The target was a bacterial SUI1 domain-containing protein, or possibly one domain of it: MSNERLVYSTSSGSQKKESKAKTHSPAAGPTKMRLETKGRGGRAVTVLWNMPFSEADIRSLMKDVQAKKACGATFKDGRIEFQGDICEAVTAYFAEKSLKVVRAGG

The starting design was a 75-residue minibinder: TIIDKILDFFDWNDEDDDDNRNYRRLRNLLRRARRTGTGVSTATIRRYLRRLRDYYEENGDDNYYFFDVILRRLQ

Backbone model:
């Protein structure tokens, strides 16, 4: 992506009387988690979505889990995919942080 | 069991990364070693892992951190 620093913008138009800034990139929550299979080989994937966190917090969470489980991980379109069935480890991580996660059924 | 983690990663990553020579070489080396029961030099494994970590990090792939974690555990 060749676009950079879009946040640095003009100063002049800022006198608008509007509602308070509403900064929600995060989803509504609660975080949902599901064990899925990937590809025709049926490899286990632990998927998280609907997370009420910023991207920065999501990536930090990913690193914490990857450090503990030594697994692959990706973040795309608001969803984390962790290599393997690590639902138990994710649940423990959220519990340690006093964060809510719900195991979604299929 | 650390070698098993690396092999599990290769099995999980069904994306076509075989345009990276180091990916293919490490994957094939470890799969052969598991099949034949032979040992593999830790120094050789670490060398490939460092190359892959740097490759994924340079390309913005979150899996670079998997390789970093494995390298720390491989002593």
């Amino acid at each position: 992506m060749s676009n950079e620093r879009l946040v640095y913008s003009t100063s002049s138009g800022s006198q608008k009387k509007e509602s308070k800034a509403k900064t929600h990139s995060p989803a509504a929550g609660p975080t949902k988690m599901r064990l899925e299979t990937k590809g025709r080989g049926g490899r286990a994937v632990t998927v998280l979505w609907n997370m009420p966190f910023s991207e920065a917090d999501i990536r930090s969470l990913m690193k914490d889990v990857q450090a503990k489980k030594a697994c692959g991980a990706t973040f795309k379109d608001g969803r984390i995919e962790f290599q393997g069935d690590i639902c138990e480890a994710v649940t423990a991580y959220f519990a340690e942080k006093s964060l809510k996660v719900v195991r979604a059924g299929g | 069991t650390i070698i098993d983690k690396i092999l599990d990663f290769f099995d999980w990553n069904d994306e076509d990364d075989d345009d990276n020579r180091n990916y293919r070489r490490l994957r094939n080396l470890l799969r052969r070693a598991r099949r034949t029961g032979t040992g593999v030099s830790t120094a050789t494994i670490r060398r490939y892992l460092r190359r892959l970590r740097d490759y994924y990090e340079e390309n913005g792939d979150d899996n670079y951190y998997f390789f970093d974690v494995i390298l720390r555990r491989l002593q």

The site centred on a target loop of small residues, Ala70, Cys71 and Gly72. A helix running through Arg59 to Lys69 lay on one side, while strand residues Ala73 to Phe75 and Gln83, with Arg43 in another loop, completed the surface. The binder met this site with its first and fourth helices. Every structure and outcome described here was computed, not measured.

## Mutant 1: Lys5 and Phe66

The model suggested that arginine in place of Lys5, with valine in place of Phe66, severely hindered recognition of the target. Lys5, on the first helix, had touched target Ala70 and hydrogen-bonded to the backbone of target Lys69. Phe66, on the fourth, had covered target Ala70 and Cys71. The mutant could not be placed reliably. Valine was plausibly too short to replace the ring, although the two substitutions were not separated.

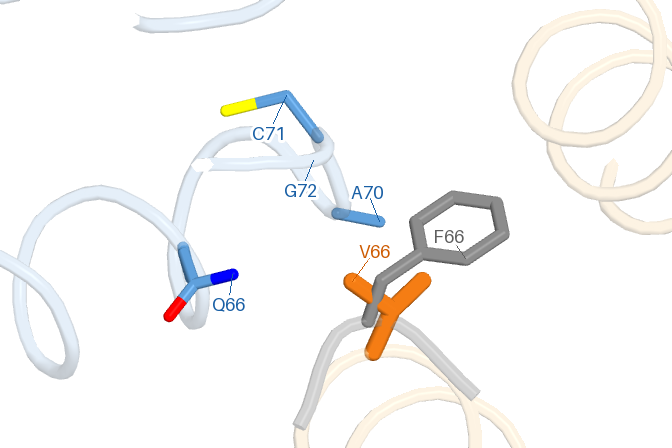
Valine (orange, new) in place of Phe66 (gray, old), with target Gln66, Ala70, Cys71 and Gly72 in blue. In every panel, a dashed line is a polar contact in that particular model; the text counts only contacts that most of the models share.

## Mutant 2: Phe9

Tyrosine in place of Phe9 was predicted to render the binder less potent than the running best, still the starting design. Both rings lay against target Gly72, so the contacts did not explain the loss. The added hydroxyl may have been costly to shield from water.

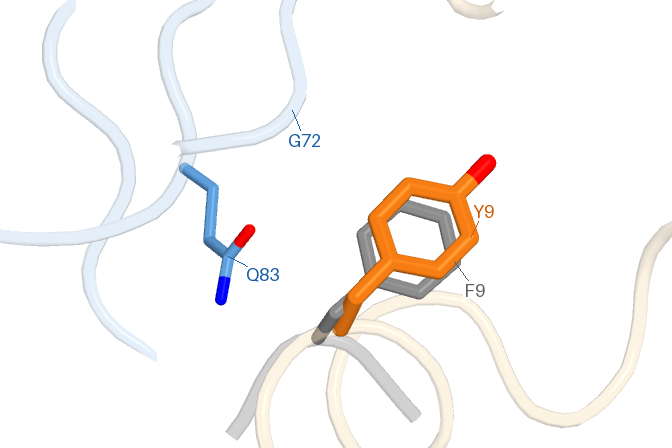
Tyrosine in place of Phe9, with target Gly72 and Gln83.

## Mutant 3: Trp12

With leucine in place of Trp12, the binder performed worse in the model than the running best. This first-helix tryptophan had rested on target Gly72 and Gln83. Leucine kept Gln83 but exchanged Gly72 for Arg43, while binder Phe66 picked up Gly72. Glycine leaves its backbone exposed, and a broad, flat ring probably covered it better.

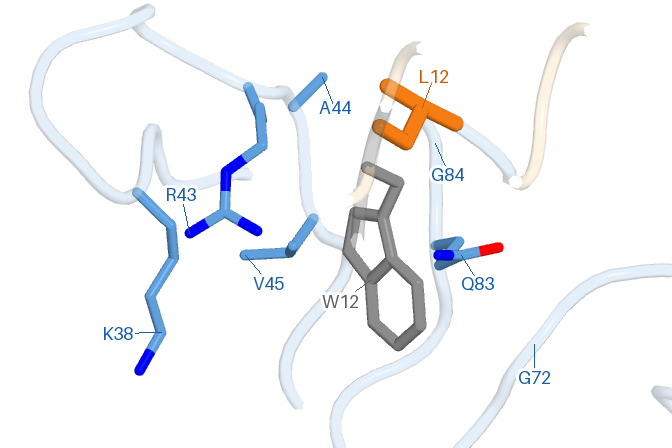
Leucine in place of Trp12, with target Arg43, Gly72 and Gln83.

## Mutant 4: Asp8 and Tyr65

Leucine in place of Asp8, with methionine in place of Tyr65, amounted to a large predicted setback. The backbone of Asp8 had hydrogen-bonded to target Gln83, which leucine only grazed. Methionine retained the tyrosine's contacts with target Lys63 and Gln66, and binder Trp12 gained target Ala73. The lost bond pointed toward position 8 without isolating it.

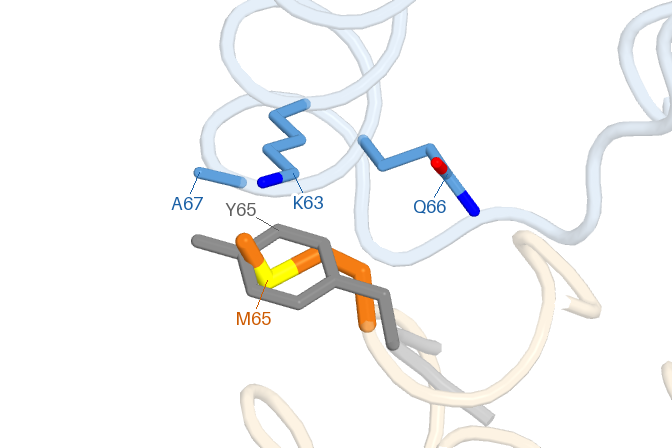
Methionine in place of Tyr65, with target Lys63, Gln66 and Ala67.

## Mutant 5: Tyr65

With asparagine engineered in place of Tyr65, the target was expected to find the binder a tighter partner. From the fourth helix, asparagine still lay against target Lys63 and Gln66, and it added a hydrogen bond to Gln66. Its short amide, both donor and acceptor, probably suited this polar spot.

Elsewhere, binder Trp12 gained target Ala73 and Thr74, while binder Asp62 and Tyr64 lost their respective hydrogen bonds to the target's Phe75 backbone and Lys63. This mutant became the running best.

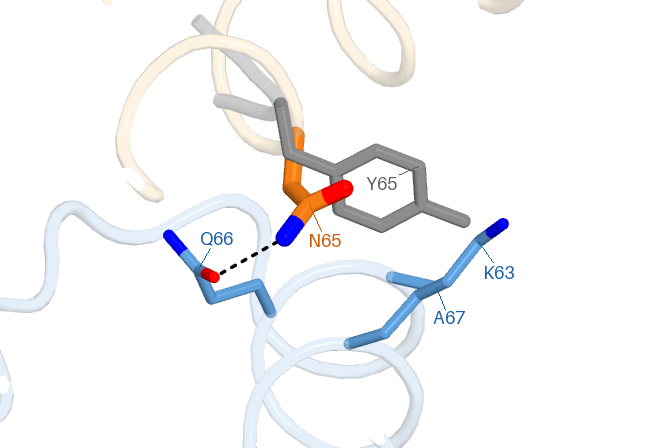
Asparagine in place of Tyr65, with target Lys63, Gln66 and Ala67.

## Mutant 6: Asn63

Once phenylalanine stood in place of Asn63, the modelled interaction was undermined. Asn63, on the fourth helix, had hydrogen-bonded to the backbone of target Ala73. The ring could offer no such bond and leaned on target Thr74 instead. Among other adjustments, binder Trp12 lost target Thr74 and binder Asn65 lost target Lys63. Binder Asp62 recovered its bond to target Phe75, apparently too little to compensate.

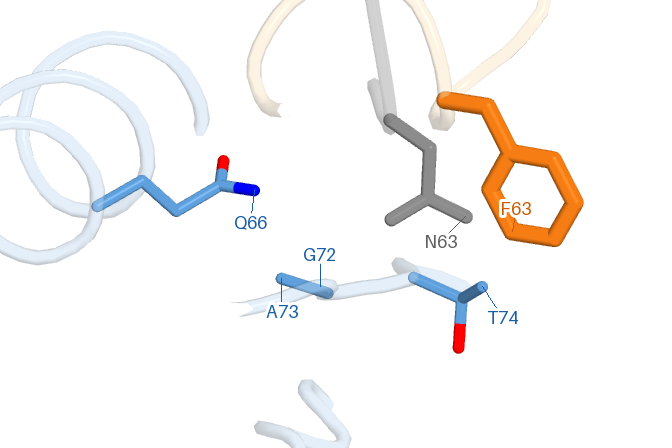
Phenylalanine in place of Asn63, with target Ala73 and Thr74.

## Mutant 7: Val40

The model suggested that isoleucine in place of Val40 had little effect on recognition. Neither residue made lasting contact with the target from this binder loop, so the extra carbon presumably had nothing to engage. Valine was retained.

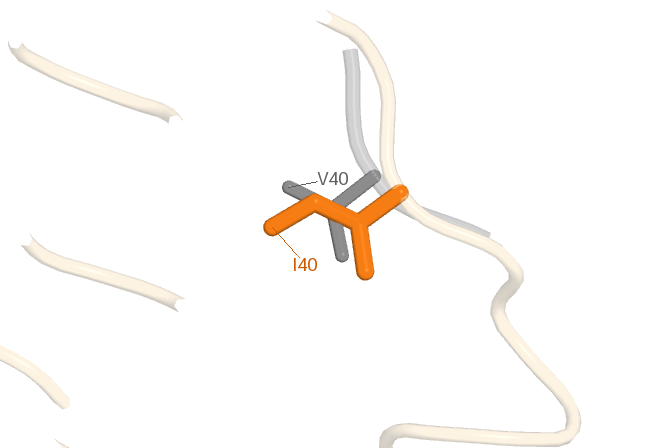
Isoleucine in place of Val40, with no target residue near enough to be drawn.

## Mutant 8: Asp61 and Phe66

Isoleucine in place of Asp61, with arginine in place of Phe66, was predicted to render the binder far less potent. No dependable arrangement of the complex emerged. Asp61 had occupied a loop without steady target contact, so suspicion fell mainly on putting a charge where Phe66 had covered the target's nonpolar Ala70 and Cys71, though both changes could have contributed.

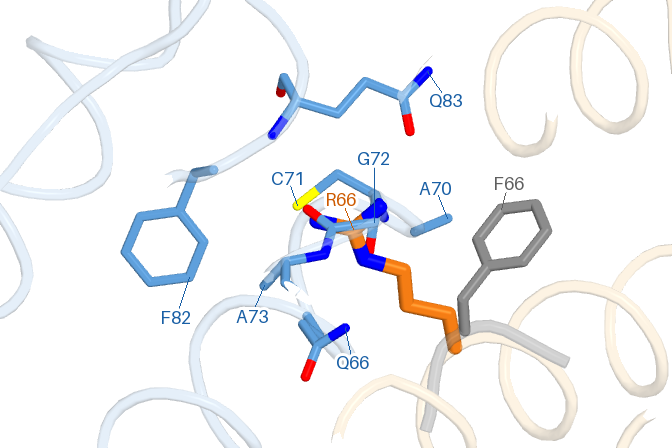
Arginine in place of Phe66, laid onto the earlier pose, with target Ala70, Cys71 and Gly72.

## Mutant 9: Phe66

The mutant with asparagine in place of Phe66 performed far worse in the model than the running best. It too could not be placed reliably, and here a single substitution was responsible. The small polar amide presumably could not reproduce the ring's hydrophobic cover over target Ala70 and Cys71.

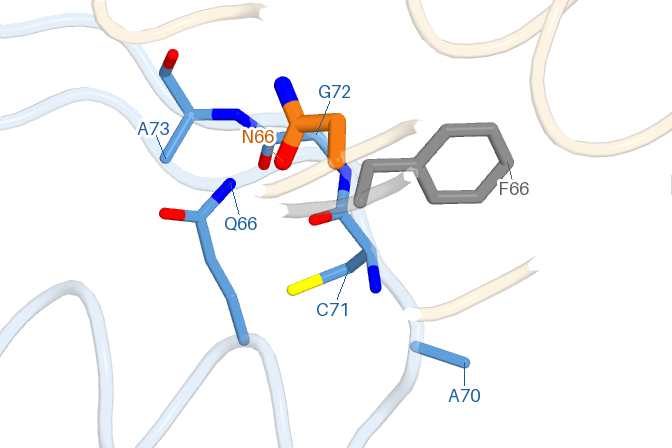
Asparagine in place of Phe66, laid onto the earlier pose, with target Ala70, Cys71 and Gly72.

## Mutant 10: Asn65

Threonine in place of Asn65 was a predicted setback. Threonine still touched target Lys63 and Gln66 but made no hydrogen bond to Gln66. Being small and polar was evidently insufficient, which suggested that the reach and geometry of the asparagine amide mattered.

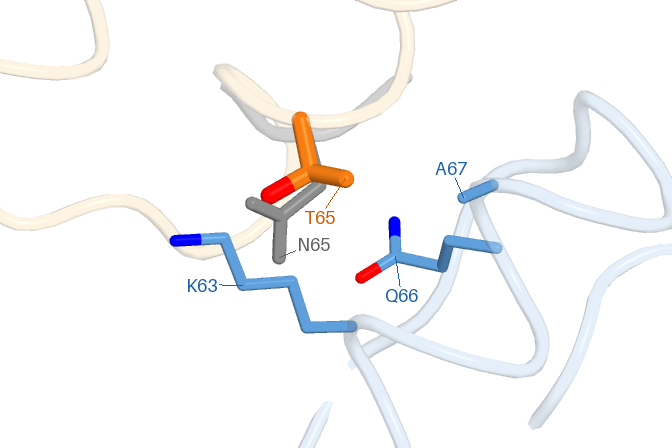
Threonine in place of Asn65, with target Lys63, Gln66 and Ala67.

## Mutant 11: Asp61

With arginine in place of Asp61, the binder was expected to be a looser partner. Neither loop residue engaged the target steadily, but the binder shifted. Its Asp62 left target Met62 for Thr74 and the Phe75 backbone, and its Phe66 gained target Gly72. Reversing a charge may have been unfavourable toward a site rich in lysine and arginine, although no direct contact showed this.

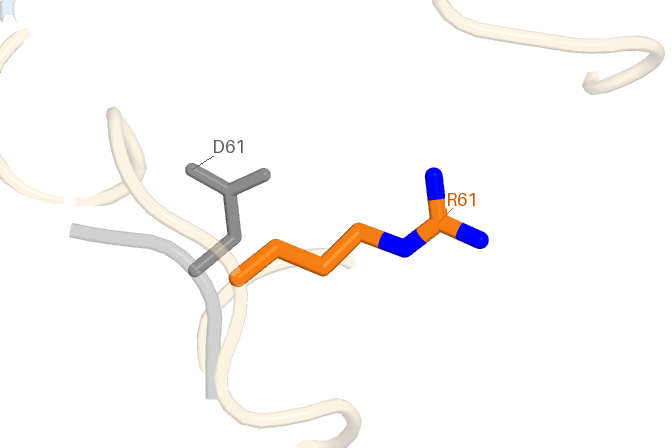
Arginine in place of Asp61, with the old binder laid onto the new pose and no target residue near enough to be drawn.

## Mutant 12: Asp14 and Asp16

Once glycine stood in place of Asp14 and arginine in place of Asp16, the computed interaction was strengthened. Both positions lay in the loop after the first helix. Neither aspartate had held a steady target contact, nor did the glycine, and Arg16 came close to target Arg40, a pairing that would ordinarily repel.

The contacts therefore did not explain the gain. Removing two charges from an acidic stretch, or adding glycine's flexibility, may have let the loop settle differently. Neither substitution could be credited alone, and both joined Asn65 in the new running best.

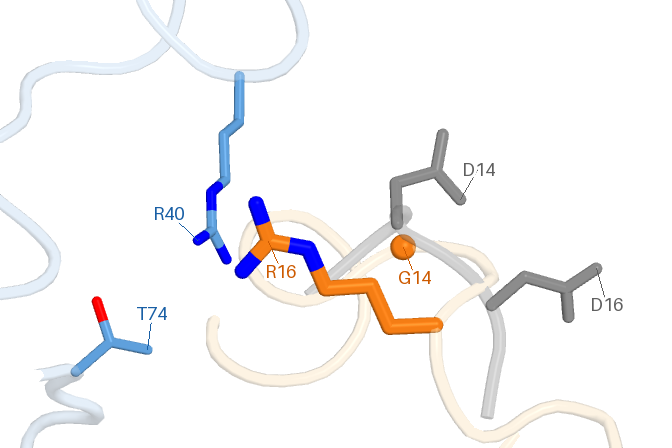
Glycine in place of Asp14 and arginine in place of Asp16, with the old binder laid onto the new pose and target Arg40 and Thr74 drawn.

## Mutant 13: Ile70

The model suggested that leucine in place of Ile70 left recognition about the same. Both isomers only brushed target Ala70 from the fourth helix, so moving the side chain's branch probably altered little packing. Isoleucine stayed.

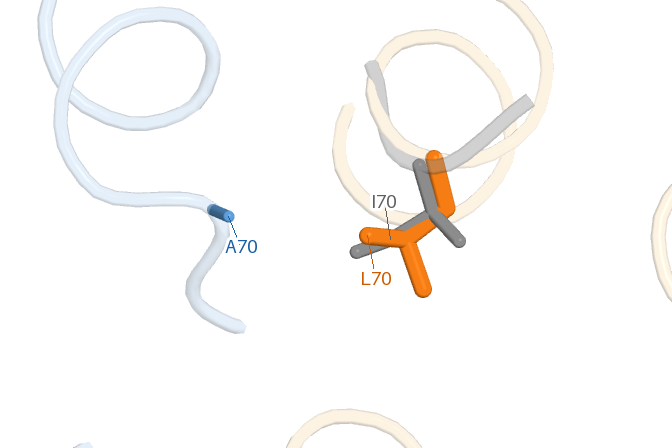
Leucine in place of binder Ile70, with target Ala70.

## Mutant 14: Lys5 and Asn59

Arginine in place of Lys5, with lysine in place of Asn59, was predicted to leave the binder about equally potent. Lys5 by now simply rested on target Ala70, as did arginine, and position 59, on the third helix, had no lasting target contact. The pair was not kept, but its neutrality further implicated the loss of Phe66 in mutant 1.

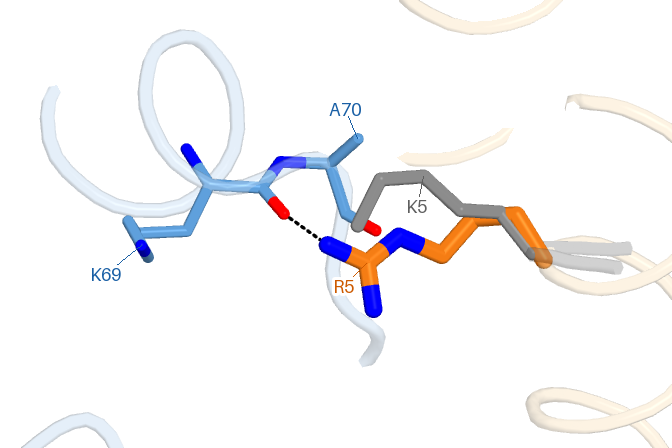
Arginine in place of Lys5, with target Lys69 and Ala70.

## Mutant 15: Lys5 and Glu58

With tyrosine in place of Lys5 and asparagine in place of Glu58, the binder performed on par with the running best in the model. Tyrosine preserved the contact with target Ala70, which seemed to need only some hydrocarbon surface. Position 58, on the third helix, held no steady target contact in either form. Neither substitution was carried forward.

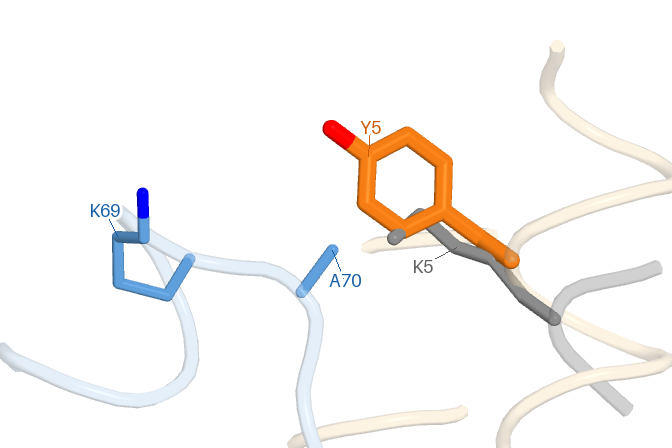
Tyrosine in place of Lys5, with target Lys69 and Ala70.

## Mutant 16: Asp11 and Asn65

Glutamate in place of Asp11, with glutamine in place of Asn65, was a large predicted setback. Each side chain grew by one methylene. Glutamate still met target Arg43, and glutamine still met target Lys63 and Gln66, but the hydrogen bond to Gln66 disappeared. The longer amide may have overshot its partner, although a cost at position 11 could not be excluded.

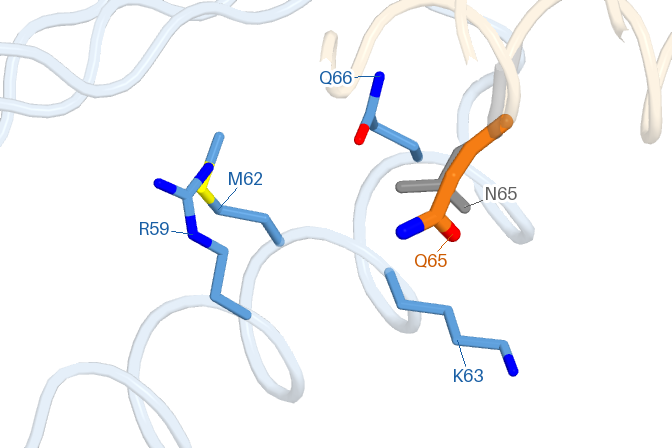
Glutamine in place of Asn65, with target Arg59, Met62, Lys63 and Gln66.

## Mutant 17: Phe9

With tyrosine in place of Phe9, now in the current running best, the binder was expected to be an essentially unchanged partner. The ring again lay on target Gly72. Binder Asn63 gained a hydrogen bond to target Gln66 as the backbone of binder Asp62 lost one, perhaps an even exchange. The contrast with mutant 2 suggested that this substitution's cost depended on the surrounding sequence. Phenylalanine was retained.

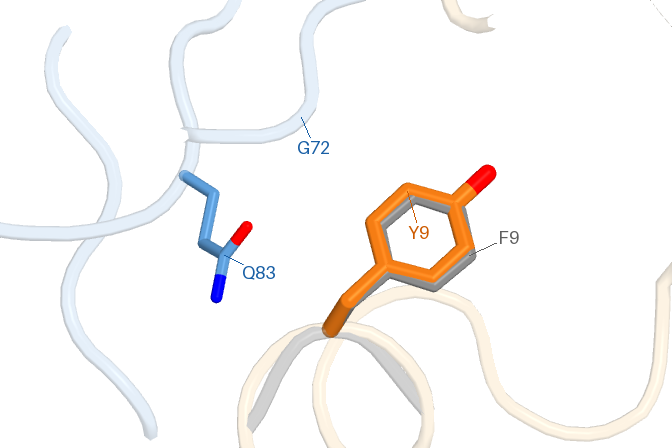
Tyrosine in place of Phe9, with target Gly72 and Gln83.

## Mutant 18: Asp8

Once tyrosine stood in place of Asp8, the modelled interaction was badly undermined. The backbone hydrogen bond to target Gln83 survived, and the ring added packing against that residue, so the contacts did not account for the result. Tyrosine and the leucine of mutant 4 both added bulk and removed a negative charge, which may have complemented nearby target Arg43.

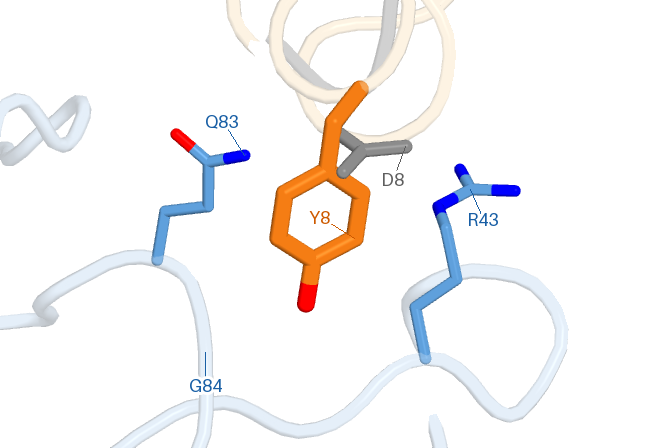
Tyrosine in place of Asp8, with target Arg43, Gln83 and Gly84.

## Mutant 19: Asn65 and Val69

The model suggested that threonine in place of Asn65, with histidine in place of Val69, severely hindered recognition. The binder found no reliable placement. Threonine alone had already cost the hydrogen bond to target Gln66. Val69, on the fourth helix, had fitted against target Ala67 and Ala70, where a larger, more polar histidine probably added to the damage.

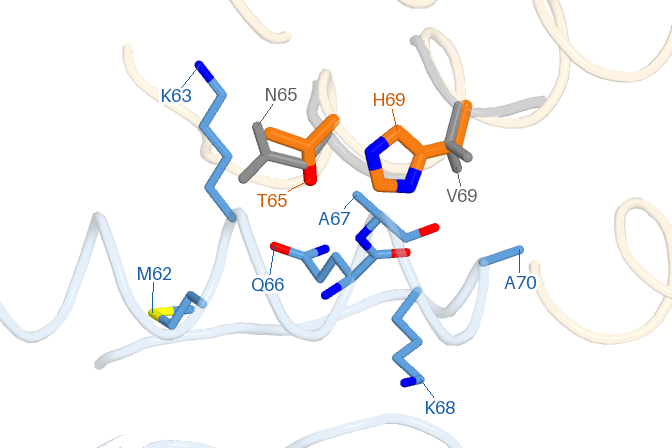
Threonine in place of Asn65 and histidine in place of Val69, laid onto the earlier pose, with target Lys63, Gln66, Ala67 and Ala70.

## The final design

The best design overall was mutant 12: TIIDKILDFFDWNGERDDDNRNYRRLRNLLRRARRTGTGVSTATIRRYLRRLRDYYEENGDDNYNFFDVILRRLQ

It carried asparagine in place of Tyr65, glycine in place of Asp14 and arginine in place of Asp16. It was predicted to be far better than the starting design, and its interface was modelled with confidence.

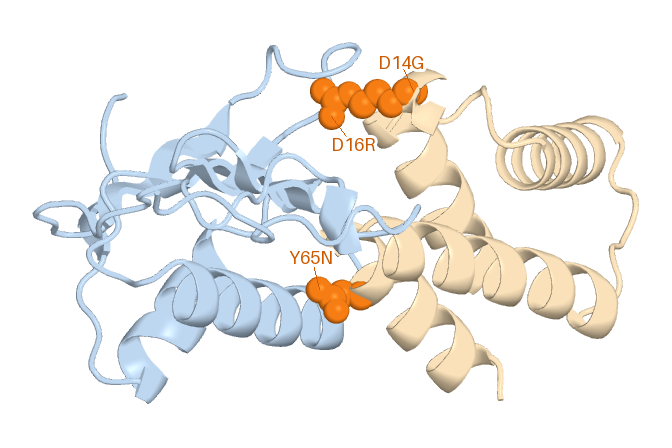
The whole final complex, with the target pale blue, the binder pale orange and the side chains that differ from the start as orange spheres.

The predictions favoured a binder that covered the target's small central residues with nonpolar side chains. Aromatic Phe66 lay over target Ala70 and Cys71, Phe9 and Trp12 over Gly72, and compact Val69 against Ala67 and Ala70. In the final design, Trp12 also reached target Arg40, Ala73, Thr74 and Gln83.

Around this centre, they favoured short polar residues: Asn63 bonding to the backbone of target Ala73, Asn65 bonding to target Gln66, and Asp8 beside target Gln83. Binder Asp62 formed a salt bridge with target Arg59, and binder Arg73 bonded to the backbone of target Ala67 and Lys68, though neither was tested by substitution. Gly14 and Arg16 were favoured as a pair, while binder positions 5, 40, 58, 59 and 70 tolerated the changes tried.

The predictions argued most strongly against removing the ring at position 66 or putting a bulky, uncharged residue at position 8. They also disfavoured shrinking Trp12 to leucine, reversing the charge of Asp61, and giving up the hydrogen bond of either Asn63 or Asn65.